How can a small protein grip a surface where acidic and basic side chains lie among exposed hydrocarbon and aromatic rings? Covering nonpolar groups pays, but stripping water from charges costs. This is the problem an ankyrin repeat protein from Megamimivirinae poses to our 66-residue, three-helix minibinder.

Target: MMHKNNIDMIACMFKLPFEKNMILMDFGIEPITVDDQVVKNIVCGFLYNHHEKLSKLKRLDSLMYIDYAELELDHIYKHSSFLDCSLPLMEFLMEHGYRRFHEPDDDGQTALFRIYLDRMETIKELVPEFDEKIKLLKKYGAVCPKNKYNHTPRDRYYHLHIKRLPYIEKYLKESDIV

Starting binder: MTPEEIKLAMRGYRILLRKFDKNGKGYLDEEEKKELSKSLDPEEREKFKENERIYFKVQAKLLLDQ

The predicted pose of the binder on its target:
């Protein structure tokens, strides 16, 4: 049975100051499961719309039961919100059971596949951050199968590079004009 | 631009690329941009243009650094 008071309190927590949400919870509202779509939407919105709010998530975790294994972190593009997490937040999610980084996207690409690809496309200053995230993903058993085109991340990078080269050259010409 | 600003711009372009690049070619053509524009208000369209420019300037820089 759905606990209506818990849903209303959780929905308000996102919109209310932290202290007021704590007062509402002190009236004996029991934790609810994260399989509640409202709770999932609040947690995902919290992570997506706010910078590295690990301390707030830890506080929320202490107040209610969150089924991290069932969290849907991506509502626009698979894996993007998860991979954009800081290392401490990413580790916290995985320690508490988040494992959906194994799920393939529409191209058959897991989170580990995506971050290998993104690493090849980023500036040198960001490469160490990607390397630390790759290490962390592997620690929790992430795998990198070939995608639906039978590509590794390196195969996919070179395939895209060839296709997009004339377009990149367009942007080089336009920068020179300006 | 700081590395963090570049990171956000590239993330913004990747999200739209993955949604609208139906042929998996690694960029959005004019027809796909037309479809994309139905989903964006004028401020979002300008942000998309800036994100695209930053994304491909980075790709061009990586090419030149090789």
């Amino acid at each position: 049975m759905m606990h209506k008071n818990n849903i209303d309190m959780i929905a308000c927590m996102f919109k209310l100051p932290f202290e007021k949400n704590m007062i509402l919870m002190d009236f004996g509202i029991e934790p609810i499961t994260v399989d509640d779509q409202v709770v999932k939407n609040i947690v995902c919105g919290f992570l997506y719309n706010h910078h590295e709010k690990l301390s707030k998530l830890k506080r929320l975790d202490s107040l209610m039961y969150i089924d991290y294994a069932e969290l849907e972190l991506d509502h626009i593009y698979k894996h993007s919100s998860f991979l954009d997490c800081s290392l401490p937040l990413m580790e916290f999610l995985m320690e508490h059971g988040y494992r959906r980084f194994h799920e393939p996207d529409d191209d058959g690409q897991t989170a580990l596949f995506r971050i290998y690809l993104d690493r090849m496309e980023t500036i040198k200053e960001l490469v160490p951050e990607f390397d630390e995230k790759i290490k962390l993903l592997k620690k929790y058993g992430a795998v990198c199968p070939k995608n639906k085109y039978n590509h590794t991340p390196r195969d996919r990078y070179y395939h895209l590079h060839i296709k997009r080269l004339p377009y990149i050259e367009k942007y080089l010409k336009e920068s020179d004009i300006v | 631009m700081t590395p963090e600003e570049i990171k956000l711009a590239m993330r913004g372009y990747r999200i739209l690329l993955r949604k609208f690049d139906k042929n998996g070619k690694g960029y959005l053509d004019e027809e796909e941009k037309k479809e994309l524009s139905k989903s964006l208000d004028p401020e979002e369209r300008e942000k998309f243009k800036e994100n695209e420019r930053i994304y491909f300037k980075v790709q061009a820089k990586l090419l030149l650094d090789q």

Every structure and change in binding here is predicted, not measured. Mutations are always in the binder, and each round is compared with the working design, the best so far.

## Round 1: R53K+L62K

In binder helix 3, R53 rests against target Y171, and L62 against target E121. Would you expect R53K+L62K to destabilise the complex?

Prediction: No, the complex is likely stabilised, and both mutations are kept. K53 only grazes Y171, while K62 retains E121 and hydrogen-bonds to the target backbone at M120 and T122. Those bonds may explain the gain, though neither mutation is tested alone.

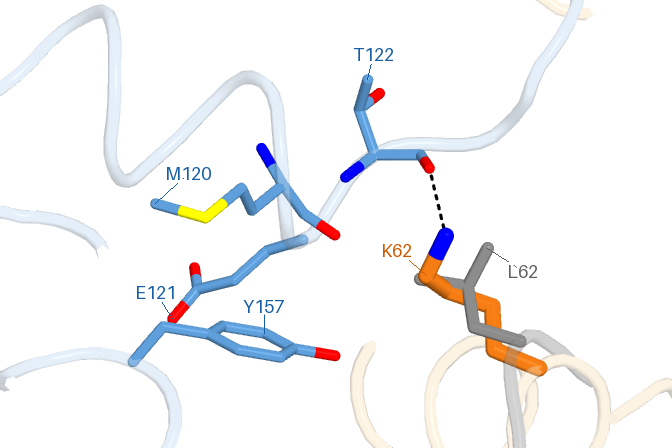
L62K beside target M120, E121, T122 and Y157, with the old side chain gray, the new orange and target residues blue. In every panel, a dashed line is a polar contact in that particular model; only those that persist from model to model count as bonds in the text.

## Round 2: K19R+N23K

Binder K19, in helix 1, skims target I76 and Y77; N23, in the following loop, skims target K163. What's the binding verdict on K19R+N23K?

Prediction: Indifferent, with no real change. Both replacements remain peripheral, and neither is kept.

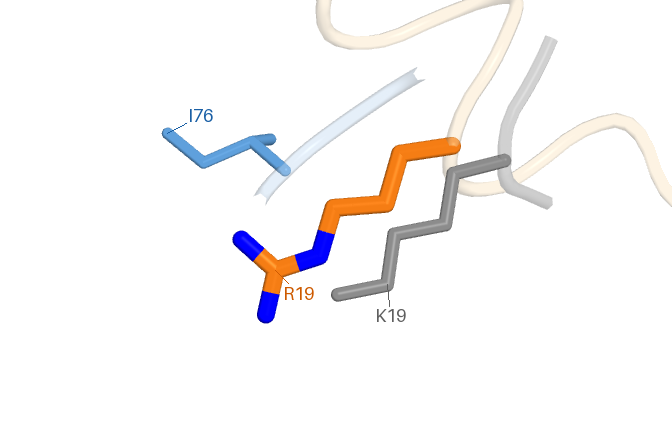
K19R beside target I76.

## Round 3: P3I

P3, early in binder helix 1, touches target I123 and E125. Is the effect of P3I on affinity enhancing, neutral or detrimental?

Prediction: Neutral, so proline stays. Isoleucine also reaches target L126, but salt bridges lost elsewhere may offset that.

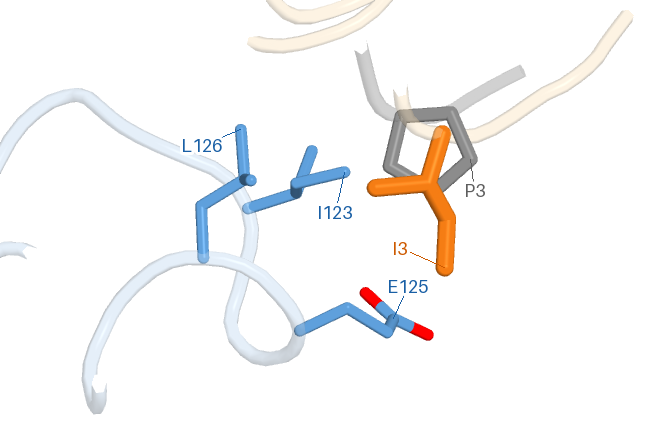
P3I with target I123, E125 and L126.

## Round 4: K61M

Binder K61, in helix 3, has no lasting target contact. Would you expect K61M to destabilise the complex?

Prediction: No, stability likely stays the same. Methionine finds no partner either and is dropped.

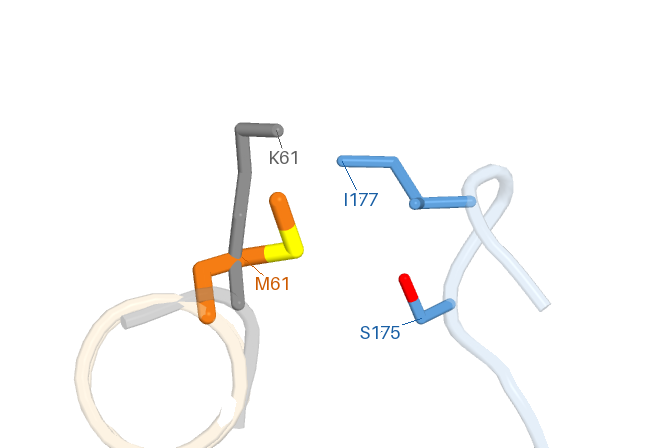
K61M with target S175 and I177.

## Round 5: G24K+A60L

Binder loop residue G24 brushes target R156, L160 and K163, while A60 in helix 3 meets target Y171 and L172. What's the verdict on G24K+A60L?

Prediction: Indifferent, and neither is kept. The binder shifts, K24 forms a salt bridge with target D107, and L60 touches target I168 and L172. Losses elsewhere, including binder K57's bridge to target E174, may cancel any benefit.

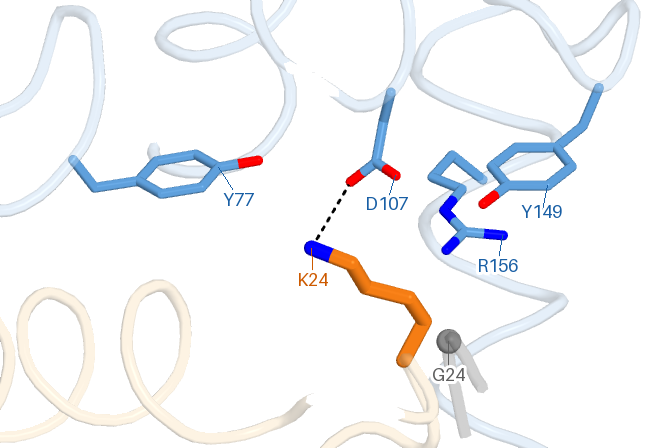
G24K with target Y77, D107, Y149 and R156.

## Round 6: I15R+K19R+L63E

In binder helix 1, I15 touches target I76, and K19 grazes target I76 and Y77. In helix 3, L63 lies against target H161, L165 and L172. Is I15R+K19R+L63E enhancing, neutral or detrimental?

Prediction: Enhancing, and all three join the working design. R15 forms a salt bridge with target D84, R19 leans on Y77, and E63 hydrogen-bonds to H161. Better polar pairing plausibly helps, but no single mutation can take the credit.

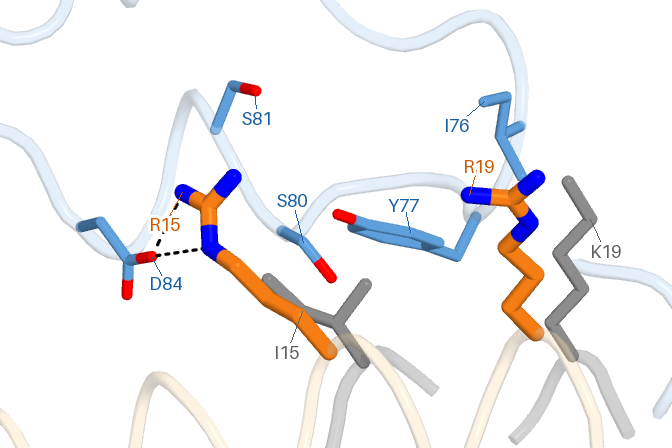
I15R+K19R with target I76, Y77, S80, S81 and D84.

## Round 7: M10N+Y27T+K61W

Binder M10, in helix 1, touches target E121; binder loop residue Y27 meets target Y167; binder K61 has no steady partner. Would you expect M10N+Y27T+K61W to destabilise the complex?

Prediction: Yes, likely by a large margin, so the set is dropped. N10 loses E121, T27 still touches Y167, and W61 stays unengaged. Binder Y55 also stops resting against target R164. The shorter side chains at 10 and 27 may loosen the fit, though their effects are not separated.

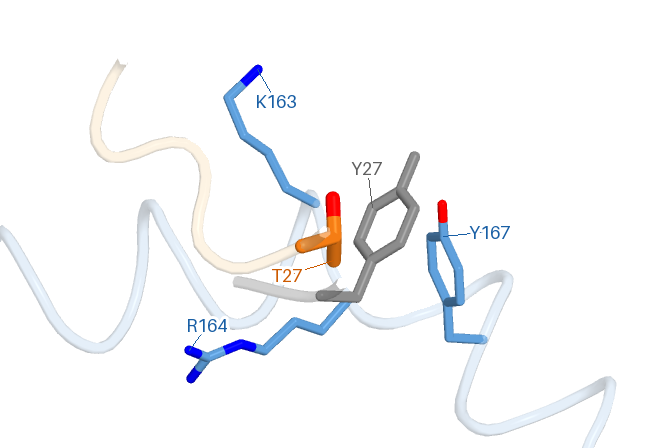
Y27T with target K163, R164 and Y167.

## Round 8: R11N+R19M+K62E

Binder R11, in helix 1, forms a salt bridge with target D84 but lies near positively charged target K133. Binder R19 meets target Y77, and K62 bonds to the target backbone at M120 and T122. What's the verdict on R11N+R19M+K62E?

Prediction: Unfavorable, with weaker binding, so none is kept. The binder shifts, N11 and M19 disengage, and E62 moves to target L172. Charged glutamate cannot donate lysine's hydrogen bonds, one of several possible causes.

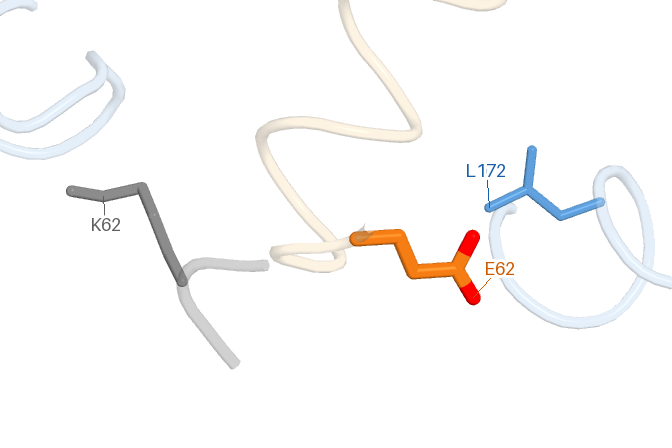
K62E with target L172, the old binder superimposed on the new pose.

## Round 9: Q59K

Binder Q59, in helix 3, hydrogen-bonds to the backbone of target E121 and touches target I168. How would you classify Q59K: enhancing, neutral or detrimental?

Prediction: Strongly detrimental, so glutamine stays. Lysine gains a salt bridge to E121 but leaves I168 and sits against positively charged target R164. Binder R14 loses its own bridge to E121, and binder Y55 its packing against R164. The added charge apparently disrupts an existing network.

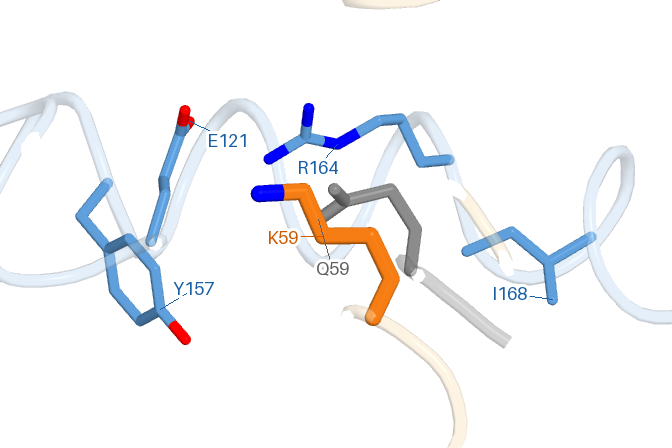
Q59K with target E121, Y157, R164 and I168.

## Round 10: R11Q

Binder R11 still pairs with target D84, close to target K133. Would you expect R11Q to destabilise the complex?

Prediction: No, the complex is likely stabilised, and R11Q is kept. Glutamine touches D84 without a salt bridge, binder R15 settles against D84, and binder Y27 reaches target R164. With R15 already pairing with the acid, removing repulsion from K133 probably outweighs the lost bridge.

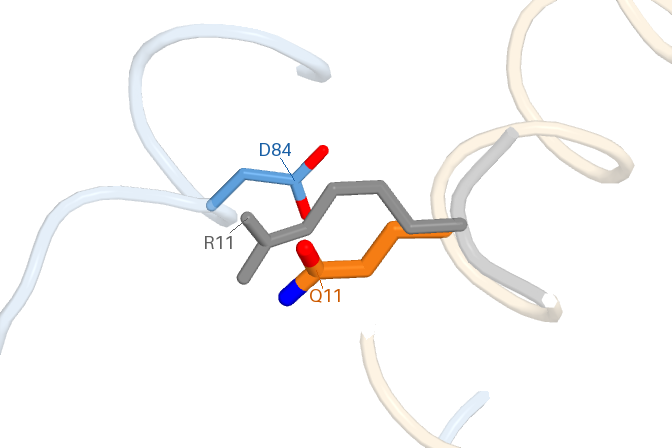
R11Q beside target D84.

## Round 11: I6A+K25E+E63H

Binder I6, in helix 1, touches target I123. K25, in the binder's loop, skims target L160, K163 and R164, and binder E63 bonds to target H161. What's the verdict on I6A+K25E+E63H?

Prediction: Indifferent, and the working design stands. A6 nearly loses I123, E25 stays peripheral, and H63 keeps the hydrogen bond while nestling against target H161 and L165. Gains and losses may balance.

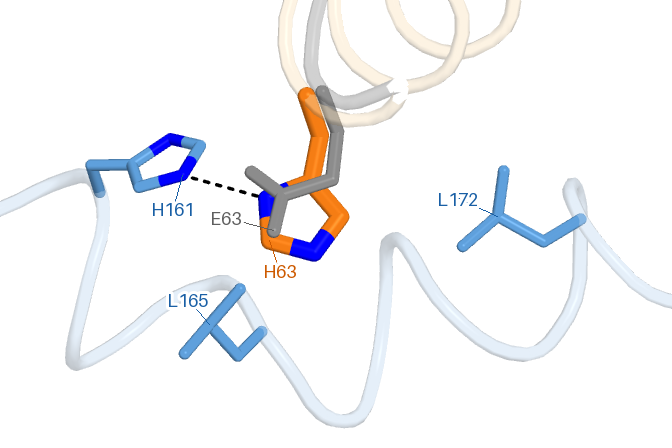
E63H with target H161, L165 and L172.

## Round 12: K25E

Binder K25 only brushes target L160, K163 and R164. Is K25E alone enhancing, neutral or detrimental?

Prediction: Neutral, so lysine stays. Glutamate forms no salt bridge with either basic neighbor, suggesting that this contact is too loose for charge to matter much.

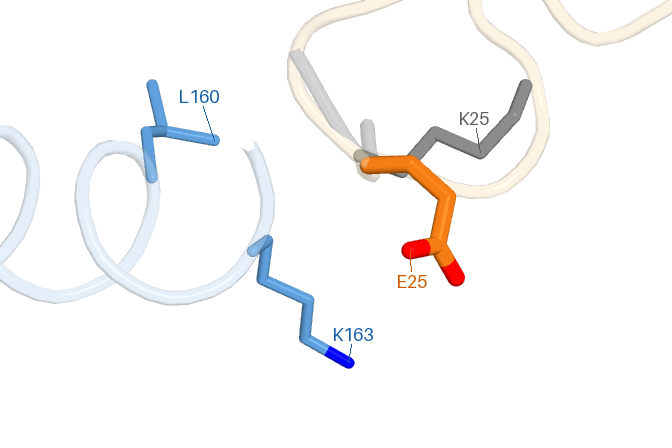
K25E with target L160 and K163.

## Round 13: Q11K+F56M

Binder Q11 touches target D84, while F56 in helix 3 sits among target R164, Y167, I168 and Y171. Would you expect Q11K+F56M to destabilise the complex?

Prediction: Yes, it is likely destabilised, and both are dropped. K11 forms a salt bridge with D84, but binder R15 loses its packing there, and M56 misses I168. Competition for the acid, loss of the aromatic ring, or both could be responsible.

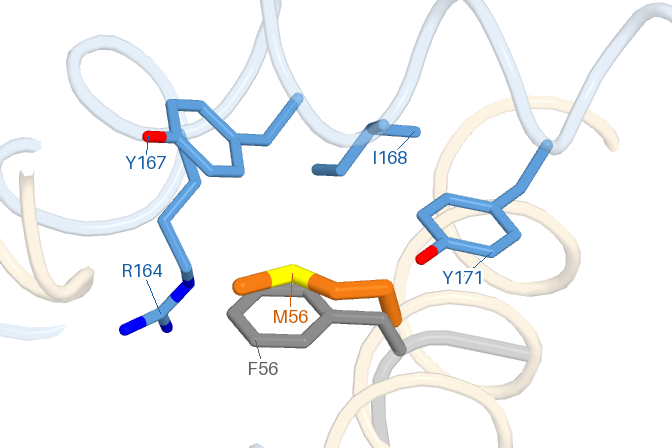
F56M with target R164, Y167, I168 and Y171.

## Round 14: R45V+Q59L

Binder R45, in helix 3, has no steady target partner; Q59 bonds to target E121's backbone and touches target I168. What's the verdict on R45V+Q59L?

Prediction: Indifferent, and neither is kept. V45 stays unengaged, while L59 fits against target E121, R164 and I168. Uncharged packing may compensate for the missing hydrogen bond.

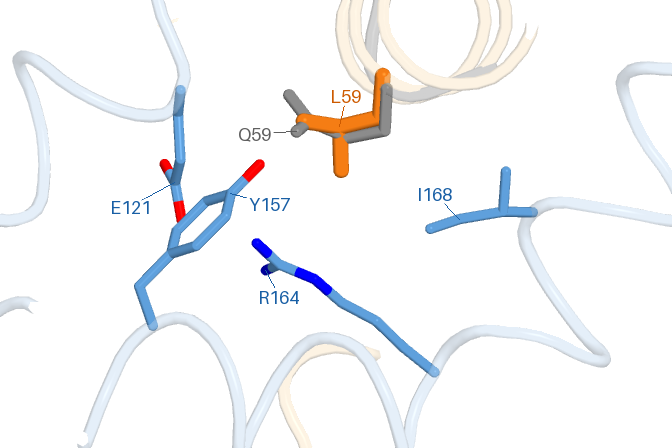
Q59L with target E121, Y157, R164 and I168.

## Round 15: I6D+K53M+Q59N

Binder I6 touches target I123, K53 rests against target Y171, and Q59 engages target E121 and I168. Is I6D+K53M+Q59N enhancing, neutral or detrimental?

Prediction: Strongly detrimental, so none is kept. The binder cannot be placed reliably, so contacts cannot explain the result. A charge beside nonpolar I123 and a shortened amide at 59 are only conjectures.

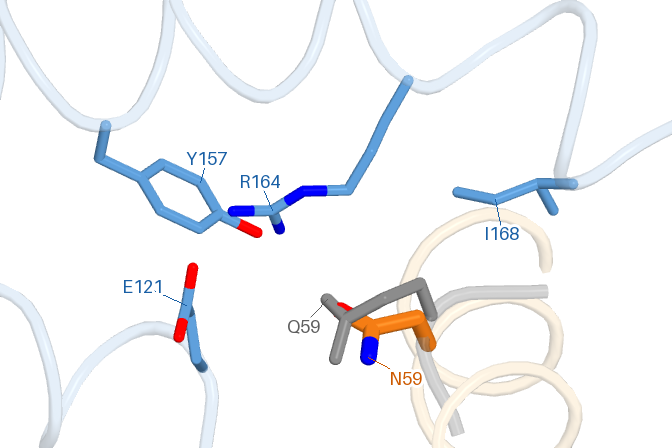
Q59N with target E121, Y157, R164 and I168.

## What this target wants

The best design carries R11Q+I15R+K19R+R53K+L62K+L63E and is predicted to bind far better than the start, with a confidently modelled interface.

Final binder: MTPEEIKLAMQGYRRLLRRFDKNGKGYLDEEEKKELSKSLDPEEREKFKENEKIYFKVQAKKELDQ

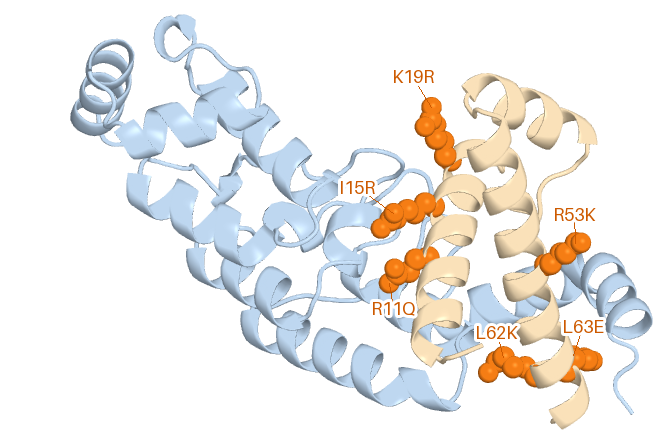
The final complex, with the target pale blue, the binder pale orange and side chains that differ from the start as orange spheres.

In binder helix 1, the predictions favor neutral glutamine at 11 beside arginine at 15, which pairs with target D84. Binder R14 bridges target D118 and E121, while nonpolar I6 and M10 cover target I123 and E121.

In binder helix 3, they favor retaining aromatic Y55 and F56 against target R164 and its surroundings, and an uncharged residue at 59 that reaches target I168: glutamine, or apparently leucine. Lysine at 62 supplies hydrogen bonds to the target backbone, and glutamate or histidine at 63 partners target H161.

The predictions argue against positive charge at binder 11 and especially 59. Less certainly, because these mutations come in groups, they discourage shortening binder 10, 11, 27 or 59, removing the ring at 56, and placing acids at 6 or 62. A new salt bridge is best judged by the charges around it and the contacts it displaces.